# A helical minibinder against a bacterial PPC domain

The surface this binder covers is built from one helix of the target and the strands and loops beside it. Small and medium hydrophobic side chains lie among acidic and basic ones, so a partner has both nonpolar patches to cover and charged groups to accommodate. The target is a bacterial PPC domain-containing protein, and the binder is a helical miniprotein of 77 residues.

Target sequence: MEAKRISDKLWVVKLSPGEDILEGLAVFAREKGVGGFVNGIGAVKEPELGYFDLAEKSYKKKKFDGEFELLSLSGNISFSDNEPLVHVHAILGKNDFSTIGGHLFSAEVSVTAEIIIIPWDMNELSRTEDQETRLKLWKLCD

Starting binder sequence: DEDYNFRRLARRIVRLLRRKGYRNARPLYRALRDRIIKNYKDLLDYFKRNRRRNGGRDDYIYRRLLAIVSVYYYQYQ

Computed backbone of the complex, before any changes:
């Protein structure tokens, strides 16, 4: 993983082959002490995607074989108990140009991941458990 | 399967610690084998408690592993 702060408001992060998208983002966030808005592209393999089933209050998850274009990596990093919580969704391109997408649980970088992060201090955004979904959702107000 | 993913991560961590010569590789292996550490929360608590005892030449690998375990803990609670 390589990271560069190109301004007060912007980080760029490059993940290398063999690194996991969520692991890389979590390591970046902890090392720099920042959360932030995440946007990126690249190429991945063996992704695990989720779809939240509201009736069951749980994720339906699937791991996909093979390599994919990372067409969209979008989400945010917040902190809970001083540890990073990475919440990202992905749109993935298949070799026939069809797409799959969902909540990203894992994906190994196959070529590169090129990620832009608009940072905020680790204490600026928190989450609390939502009683209806049991998910940790943003807490923006008192 | 969350249990499969946990065990795969835990084995990867033990191998990394052993390859890098960290003294806590063997105690961690025994704790996993004996099911003292059974899930992501137990593993997270292990790294938080043993921060001073990682046998570290530096804190870098420990900080990375803590972040990695944390992201899976919050994903798979």
């Amino acid at each position: 993983m390589e990271a560069k702060r190109i301004s007060d408001k912007l980080w760029v992060v490059k993940l290398s082959p063999g690194e996991d998208i969520l692991e890389g983002l979590a390591v970046f966030a902890r090392e720099k002490g920042v959360g932030g808005f995440v946007n990126g592209i690249g190429a991945v393999k063996e992704p695990e995607l989720g779809y939240f089933d509201l009736a069951e209050k749980s994720y339906k998850k699937k791991k996909f074989d093979g390599e994919f274009e990372l067409l969209s990596l979008s989400g945010n990093i917040s902190f809970s108990d001083n540890e990073p919580l990475v919440h990202v969704h992905a749109i993935l391109g298949k070799n026939d140009f069809s797409t799959i997408g969902g909540h990203l649980f894992s994906a190994e970088v196959s070529v590169t991941a090129e990620i832009i992060i608009i940072p905020w201090d680790m204490n600026e955004l928190s989450r609390t458990e939502d009683q209806e979904t049991r998910l940790k959702l943003w807490k923006l107000c008192d | 399967d969350e249990d499969y993913n946990f065990r795969r991560l835990a084995r990867r961590i033990v191998r990394l610690l052993r390859r890098k010569g960290y003294r806590n590789a063997r105690p961690l292996y025994r704790a996993l084998r004996d099911r003292i550490i059974k899930n992501y929360k137990d593993l997270l608590d292990y790294f938080k408690r043993n921060r001073r005892r990682n046998g570290g030449r530096d804190d870098y690998i420990y900080r990375r592993l803590l972040a990695i375990v944390s992201v899976y803990y919050y994903q798979y609670q």

In the starting design, the binder's fourth helix makes most of the contacts. Its R64, A67, I68, V71 and Y72 lie along the target helix, which presents L22, E23, A26, V27 and R30. Binder residues L66, S70 and Y74 face the target segment from S80 to L85, while Q75 and Y76 reach target F105. From the binder's first helix, R12 forms a salt bridge with target E23.

All structures here, and every gain, loss or tie, come from computation rather than measurement. Each variant is made from the template, meaning the best design up to that point, and is compared with it.

1. Y74F increases predicted affinity. The binder's tyrosine hydrogen-bonds to target S80 and D81 and rests against S80, L85 and K136. Phenylalanine gives up those hydrogen bonds, and its ring lies against S80, E83, P84 and L85. The neighbours adjust: binder K48 settles against target E83 and Q75 bonds to the backbone of target F105, while L66 leaves target E83 and V71 leaves A26 and V86. A hydroxyl must shed water to bond at an interface, so its net contribution can be small, and this site seems better served by a plain ring. The variant becomes the template.

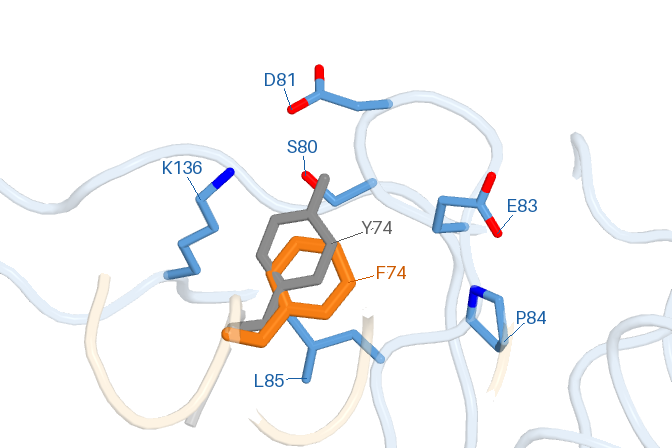
Y74F is shown with the old side chain in gray, the new one in orange, and target residues S80, D81, E83, P84, L85 and K136 in blue. Dashes in these pictures mark polar contacts in a single prediction; the text counts only contacts that most of the models share.

2. With A67M and I68V together, the variant scores far below the template. Binder A67 fits against A26, V27 and R30 of the target helix, and I68 covers E23 and V27. The variant cannot be placed reliably on the target, so there are no new contacts to read. Methionine may be too long for the space that alanine occupies, and valine may leave V27 less well covered, but the effects cannot be separated. Neither edit is kept.

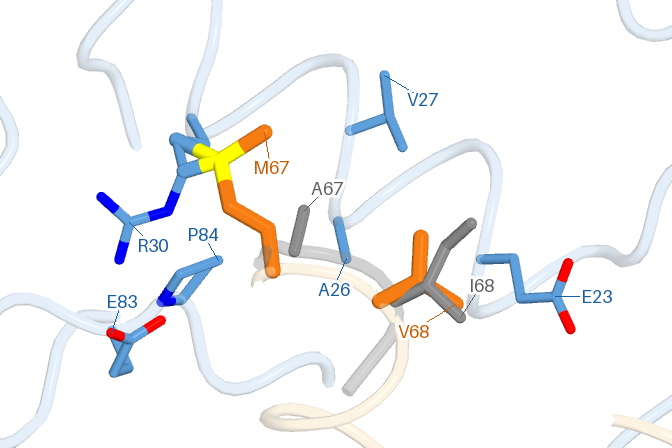
A67M and I68V are shown with target residues E23, A26, V27, R30, E83 and P84.

3. K48F brings a large decrease in predicted affinity. From the binder's third helix, K48 forms a salt bridge with target E83, lies along its side chain and donates a hydrogen bond to the backbone of D81. Phenylalanine only grazes E83. Binder V71 and Q75 gain some nonpolar contact elsewhere, evidently too little to compensate. The likely lesson is that this acidic stretch needs a flexible, positively charged donor, which an aromatic ring cannot replace. K48 stays.

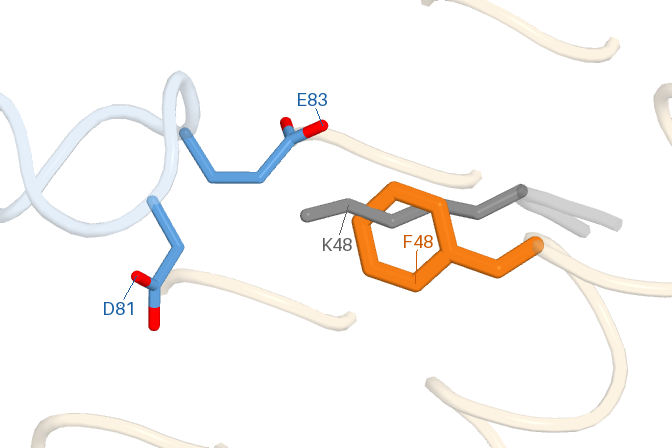
K48F is shown beside target residues D81 and E83.

4. The R64L variant falls far below the template in predicted affinity. Binder R64 lies against target V27, using the hydrocarbon part of its side chain as a nonpolar surface. Leucine might seem a natural partner for valine, yet the variant has no dependable bound arrangement. Arginine's reach or its charge may matter on this largely acidic face of the target, though the contact with V27 does not by itself explain so large a loss. The edit is dropped.

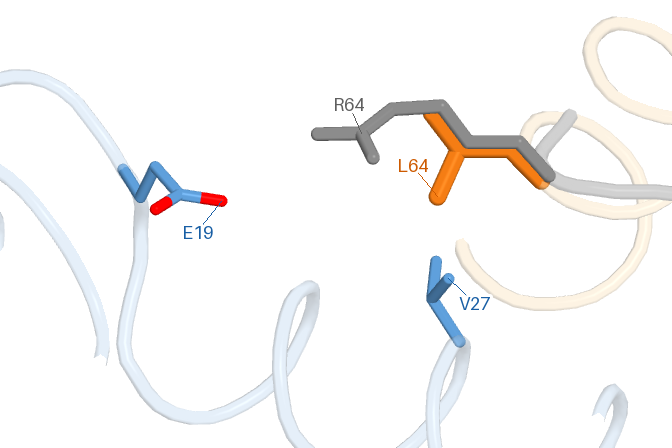
R64L is shown near target residues E19 and V27, with the variant laid onto the template's pose.

5. A67H sharply decreases predicted affinity. The methyl group of binder A67 sits among target A26, V27 and R30, and with histidine in its place the model finds no convincing way to dock the binder. This edit stands alone, so the loss belongs to position 67. Together with the methionine variant, it suggests that the two helices approach too closely here to admit a large side chain. Alanine is retained.

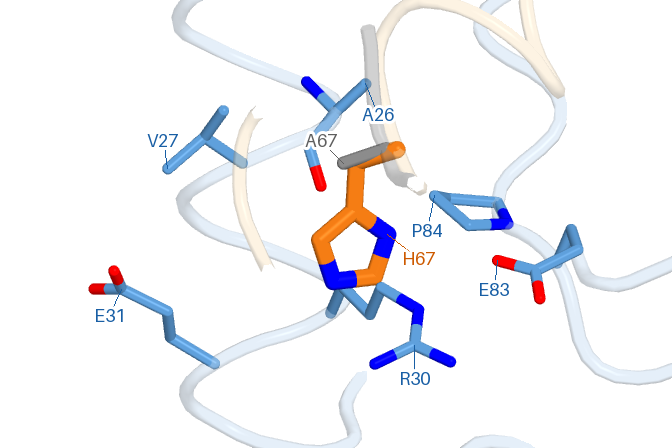
A67H is shown with target residues A26, V27, R30, E31, E83 and P84, with the variant laid onto the template's pose.

6. L66Q scores above the template. Binder L66 leans against target R30, whereas glutamine lies against target E83 and hydrogen-bonds to it. Binder Y73 also gains a hydrogen bond to target D81. Position 66 sits between a basic and an acidic target side chain, and an amide, which can both donate and accept hydrogen bonds, plausibly suits that setting better than a hydrocarbon. L66Q is carried forward.

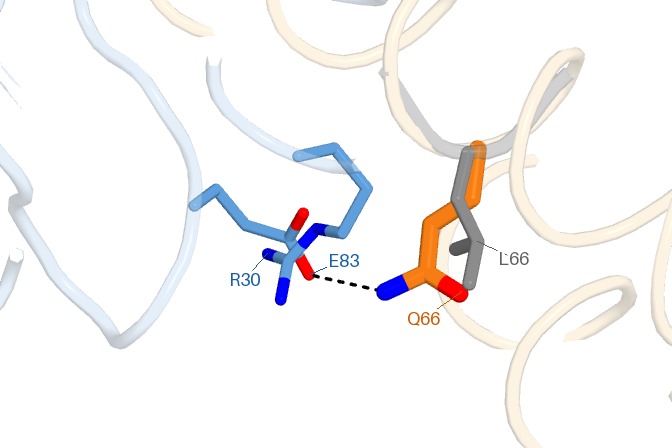
L66Q is shown with target residues R30 and E83.

7. Predicted affinity rises when Y40F and G55R are made together. Position 40 is in the binder's third helix and position 55 is in a loop, and neither keeps up a contact with the target before or after the change. The contacts therefore do not explain the gain. An effect on the binder's own fold or on its overall charge is possible, and neither edit can be credited alone. Both enter the template.

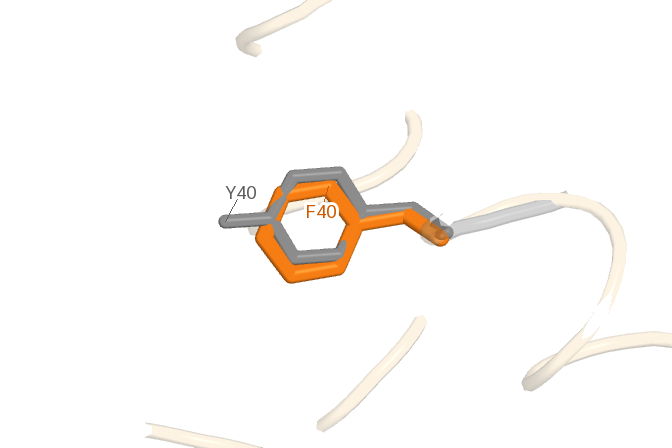
Y40F is shown with no target residue near enough to be drawn.

8. The pair Q66R and F74L scores far below the template. Binder Q66 bonds to target E83, and F74 covers S80, E83, P84 and L85, so both edits fall on the same target segment. No trustworthy complex emerges for the variant. Arginine could pair with E83 but would also bring its charge near target R30, and leucine lacks the broad, flat face of phenylalanine. Either change could be responsible, and both are discarded.

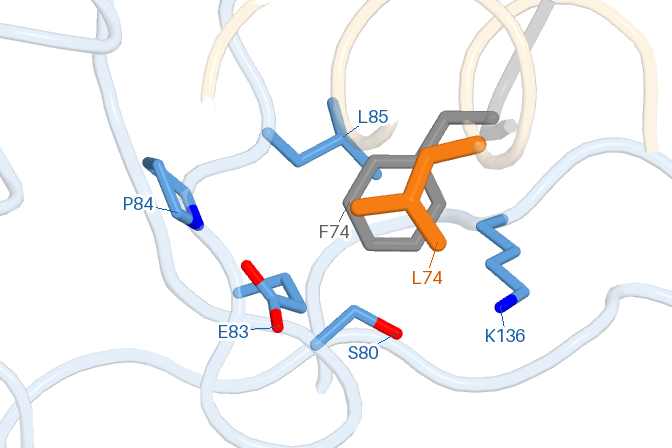
F74L is shown with target residues S80, E83, P84, L85 and K136.

9. S70T with Y72L produces a steep drop in predicted affinity. Binder S70 lies against target E83 and hydrogen-bonds to the backbone of P84, while Y72 rests on target E23 and bonds to it. The variant's position on the target is left unresolved. Threonine keeps a hydroxyl but adds a branch in what may be a tight space, and leucine cannot hydrogen-bond to E23 through its side chain. The loss cannot be divided between them, and the template stands.

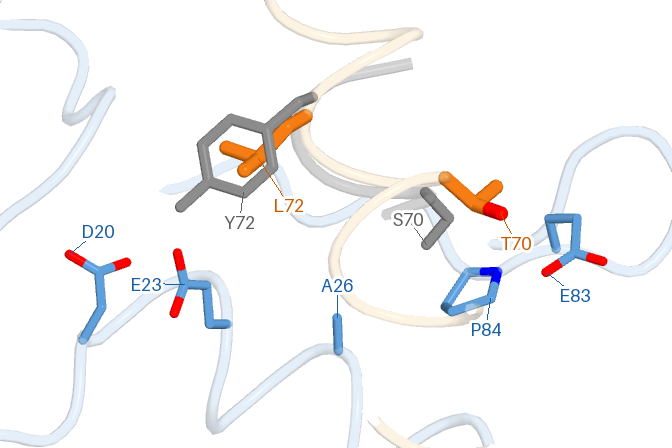
S70T and Y72L are shown with target residues D20, E23, A26, E83 and P84.

10. D42Q and Q75K together leave predicted affinity about the same. Position 42, in the binder's third helix, has no lasting contact with the target in either form. Binder Q75 lies against target F105 and hydrogen-bonds to its backbone. Lysine keeps the contact with F105 but exchanges the hydrogen bond for a salt bridge with target E48. One polar interaction appears to substitute for another without net benefit, and the edits are not adopted.

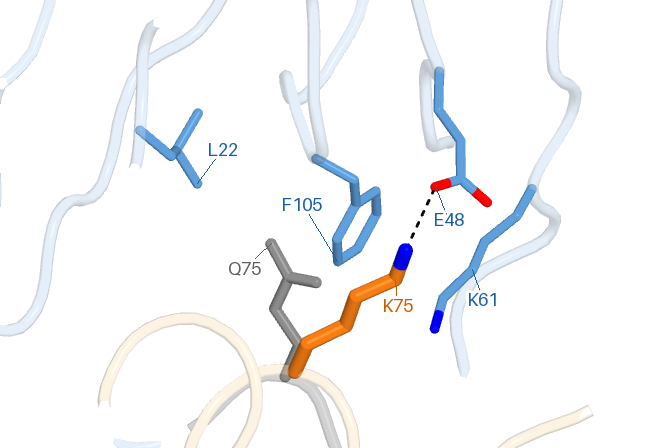
Q75K is shown with target residues L22, E48, K61 and F105.

11. Combining R8W and S70I puts the variant far below the template. Binder R8, in the first helix, sits near the like charge of target K63, so removing its charge could in principle help. Isoleucine at position 70, however, removes the hydroxyl that bonds to the backbone of target P84 and adds bulk beside E83. The model yields no reliable complex. Both variants with a branched residue at 70 fare badly, which is consistent with crowding, although each carries a second edit that could be the cause. R8 and S70 remain.

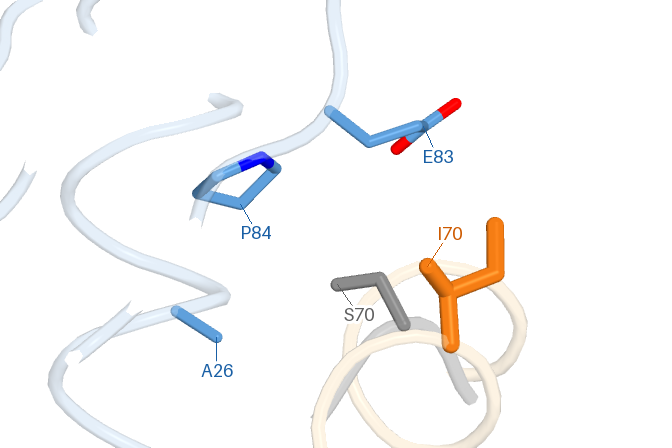
S70I is shown with target residues A26, E83 and P84.

12. Predicted affinity decreases with R64I and Y76E. In this template, binder R64 lies against target V27 and forms a salt bridge with E31. Isoleucine touches both residues but cannot pair with the charge. Binder Y76 only brushes target K61, glutamate there finds no regular partner, and the bond from binder Y73 to target D81 disappears. Loss of the arginine's charge would fit both this result and that of R64L, though Y76E may contribute here. Neither edit is kept.

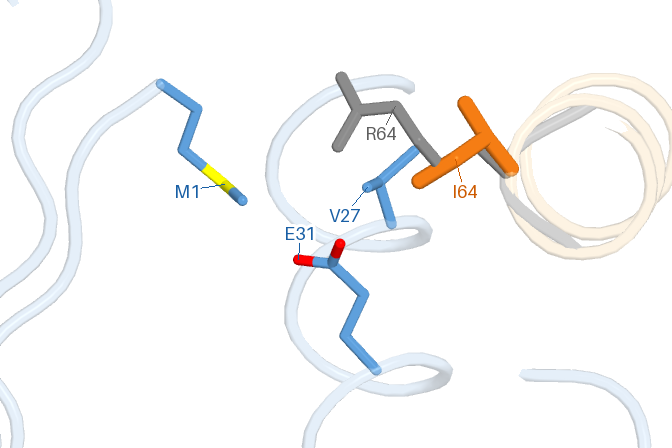
R64I is shown with target residues M1, V27 and E31.

13. Y60F scores level with the template. Binder Y60, in the fourth helix, hydrogen-bonds to target E31, and phenylalanine keeps only a glancing contact with it. The bond seems to be worth little, perhaps because water serves the glutamate equally well at this edge of the interface. The template keeps its tyrosine.

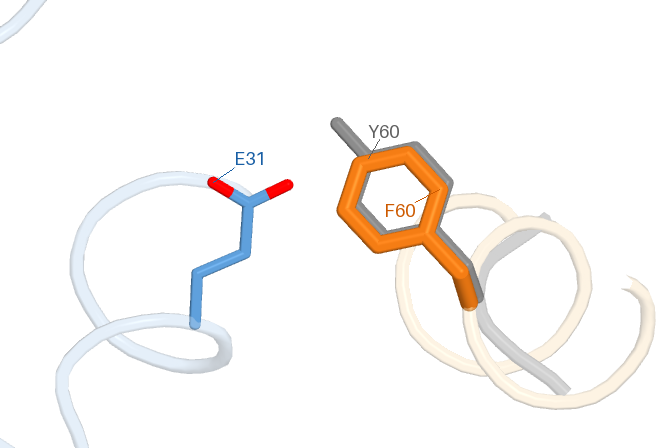
Y60F is shown beside target residue E31.

14. The variant carrying Y73F and Q75L scores below the template. Binder Y73 hydrogen-bonds to target D81, while phenylalanine makes no sustained contact. At position 75, leucine lies against target L22 and F105 but cannot make glutamine's bond to the F105 backbone. The added nonpolar contact apparently fails to repay the lost polar ones, though which loss matters more is unknown. Both edits are set aside.

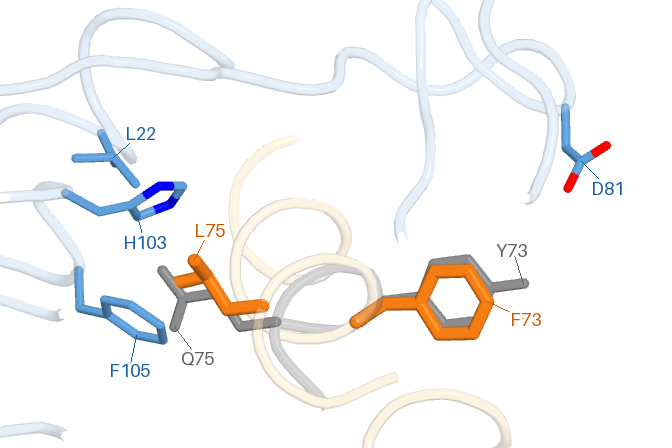
Q75L and Y73F are shown with target residues L22, D81, H103 and F105.

15. Q75K on its own makes no appreciable difference to predicted affinity. The binder's lysine again lies against target F105 and pairs with target E48, in place of the glutamine's backbone hydrogen bond. Binder S70 also loses its bond to the backbone of target P84. The result agrees with variant 10 and suggests that the new salt bridge roughly offsets what is given up. Q75 stays.

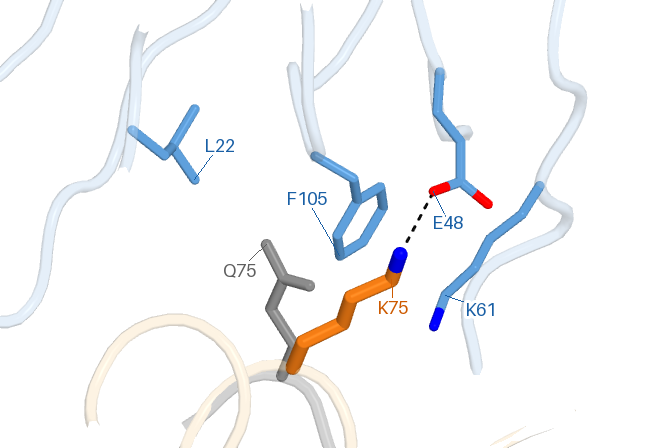
Q75K is shown among target residues L22, E48, K61 and F105.

16. With R63S, predicted affinity is essentially unchanged. Binder R63, in the fourth helix, has only a marginal contact with target R30, and the same is true of serine. The edit removes a positive charge from beside R30, but binder R51 now lies close to that residue, which may cancel any relief. The edit is not taken up.

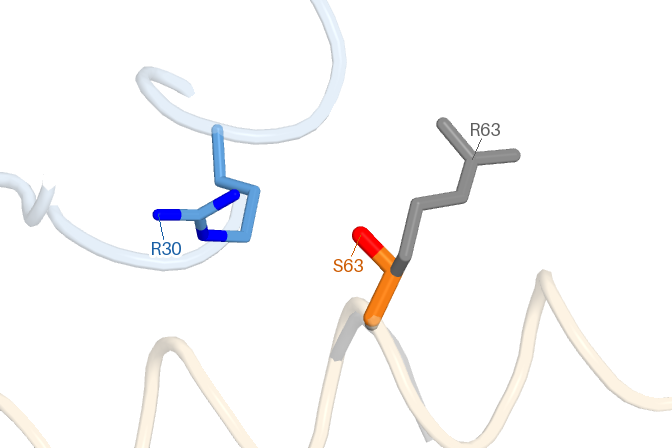
R63S is shown beside target residue R30.

17. I61V and R63S together increase predicted affinity. Position 61, in the binder's fourth helix, makes no regular contact with the target as either isoleucine or valine. Serine at 63 now hydrogen-bonds to target R30, as does binder Q66. Binder K48 also gains contact with target E83 and a bond to the backbone of D81. Since R63S alone is neutral, the smaller valine may let the helix settle so that these polar groups meet their partners. I61V is not tested alone, so the gain is assigned to the pair, and both edits enter the template.

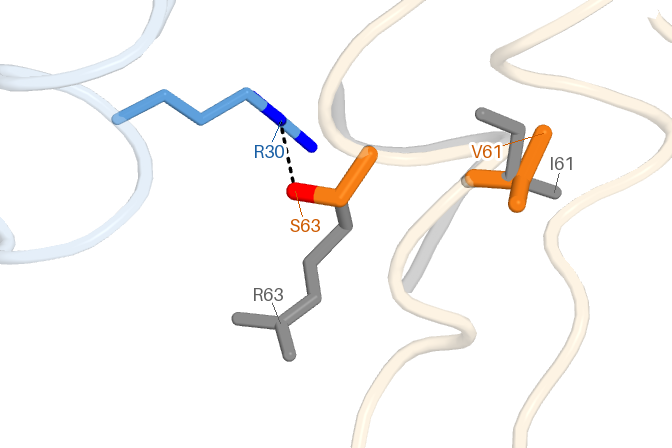
R63S and I61V are shown with target residue R30.

18. Q75K, made in this new template, decreases predicted affinity. The local exchange is as before: lysine stays against target F105, gives up the backbone hydrogen bond and pairs with target E48. This time binder S63 and Q66 also lose their bonds to target R30, K48 loses its bond to D81, and binder R51 comes near the like charge of R30. The exchange thus seems roughly even in itself, but costly when it disturbs contacts that the earlier template lacks. Glutamine is retained.

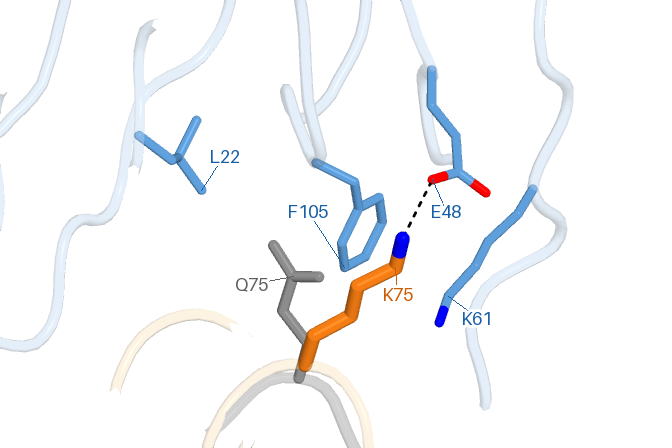
Q75K is shown in the new template with target residues L22, E48, K61 and F105.

The best design overall is variant 17, which carries Y40F, G55R, I61V, R63S, L66Q and Y74F. It scores far above the starting design, and its interface is modelled with confidence.

Final binder sequence: DEDYNFRRLARRIVRLLRRKGYRNARPLYRALRDRIIKNFKDLLDYFKRNRRRNRGRDDYVYSRLQAIVSVYYFQYQ

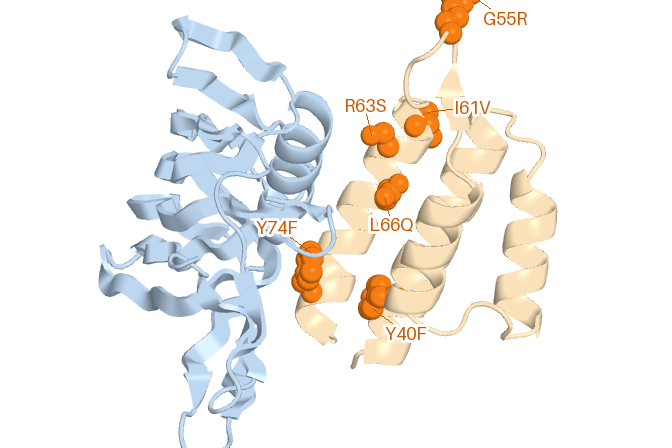
The final complex is shown with the target in pale blue, the binder in pale orange, and the side chains that differ from the start as orange spheres.

Against the target helix, the predictions favor a close fit by the binder's fourth helix. Position 67 does best as a small residue facing target A26, V27 and R30, flanked by nonpolar I68 on E23 and V27 and by V71 on L22. Arginine is preferred at 64, beside target V27 and within reach of E31. Binder Y72 and R12 supply a hydrogen bond and a salt bridge to target E23, although neither is tested alone.

Along the target segment from S80 to L85, the predictions favor phenylalanine at binder position 74 and lysine at 48, which serves both E83 and the backbone of D81. Small S70 is kept beside E83. Neutral polar side chains suit the region around target R30, where Q66 bridges R30 and E83 and S63 bonds to R30 in the presence of V61. Glutamine is the favored residue at 75, where it bonds to the backbone of target F105.

The predictions argue most clearly against bulk at binder position 67 and against the hydrophobic replacements tried for K48 and R64. Paired edits also counsel caution with branched residues at 70, arginine at 66 and leucine at 72, 74 or 75. An added salt bridge, such as that from lysine at 75 to target E48, brings no predicted gain when it displaces bonds the interface already has.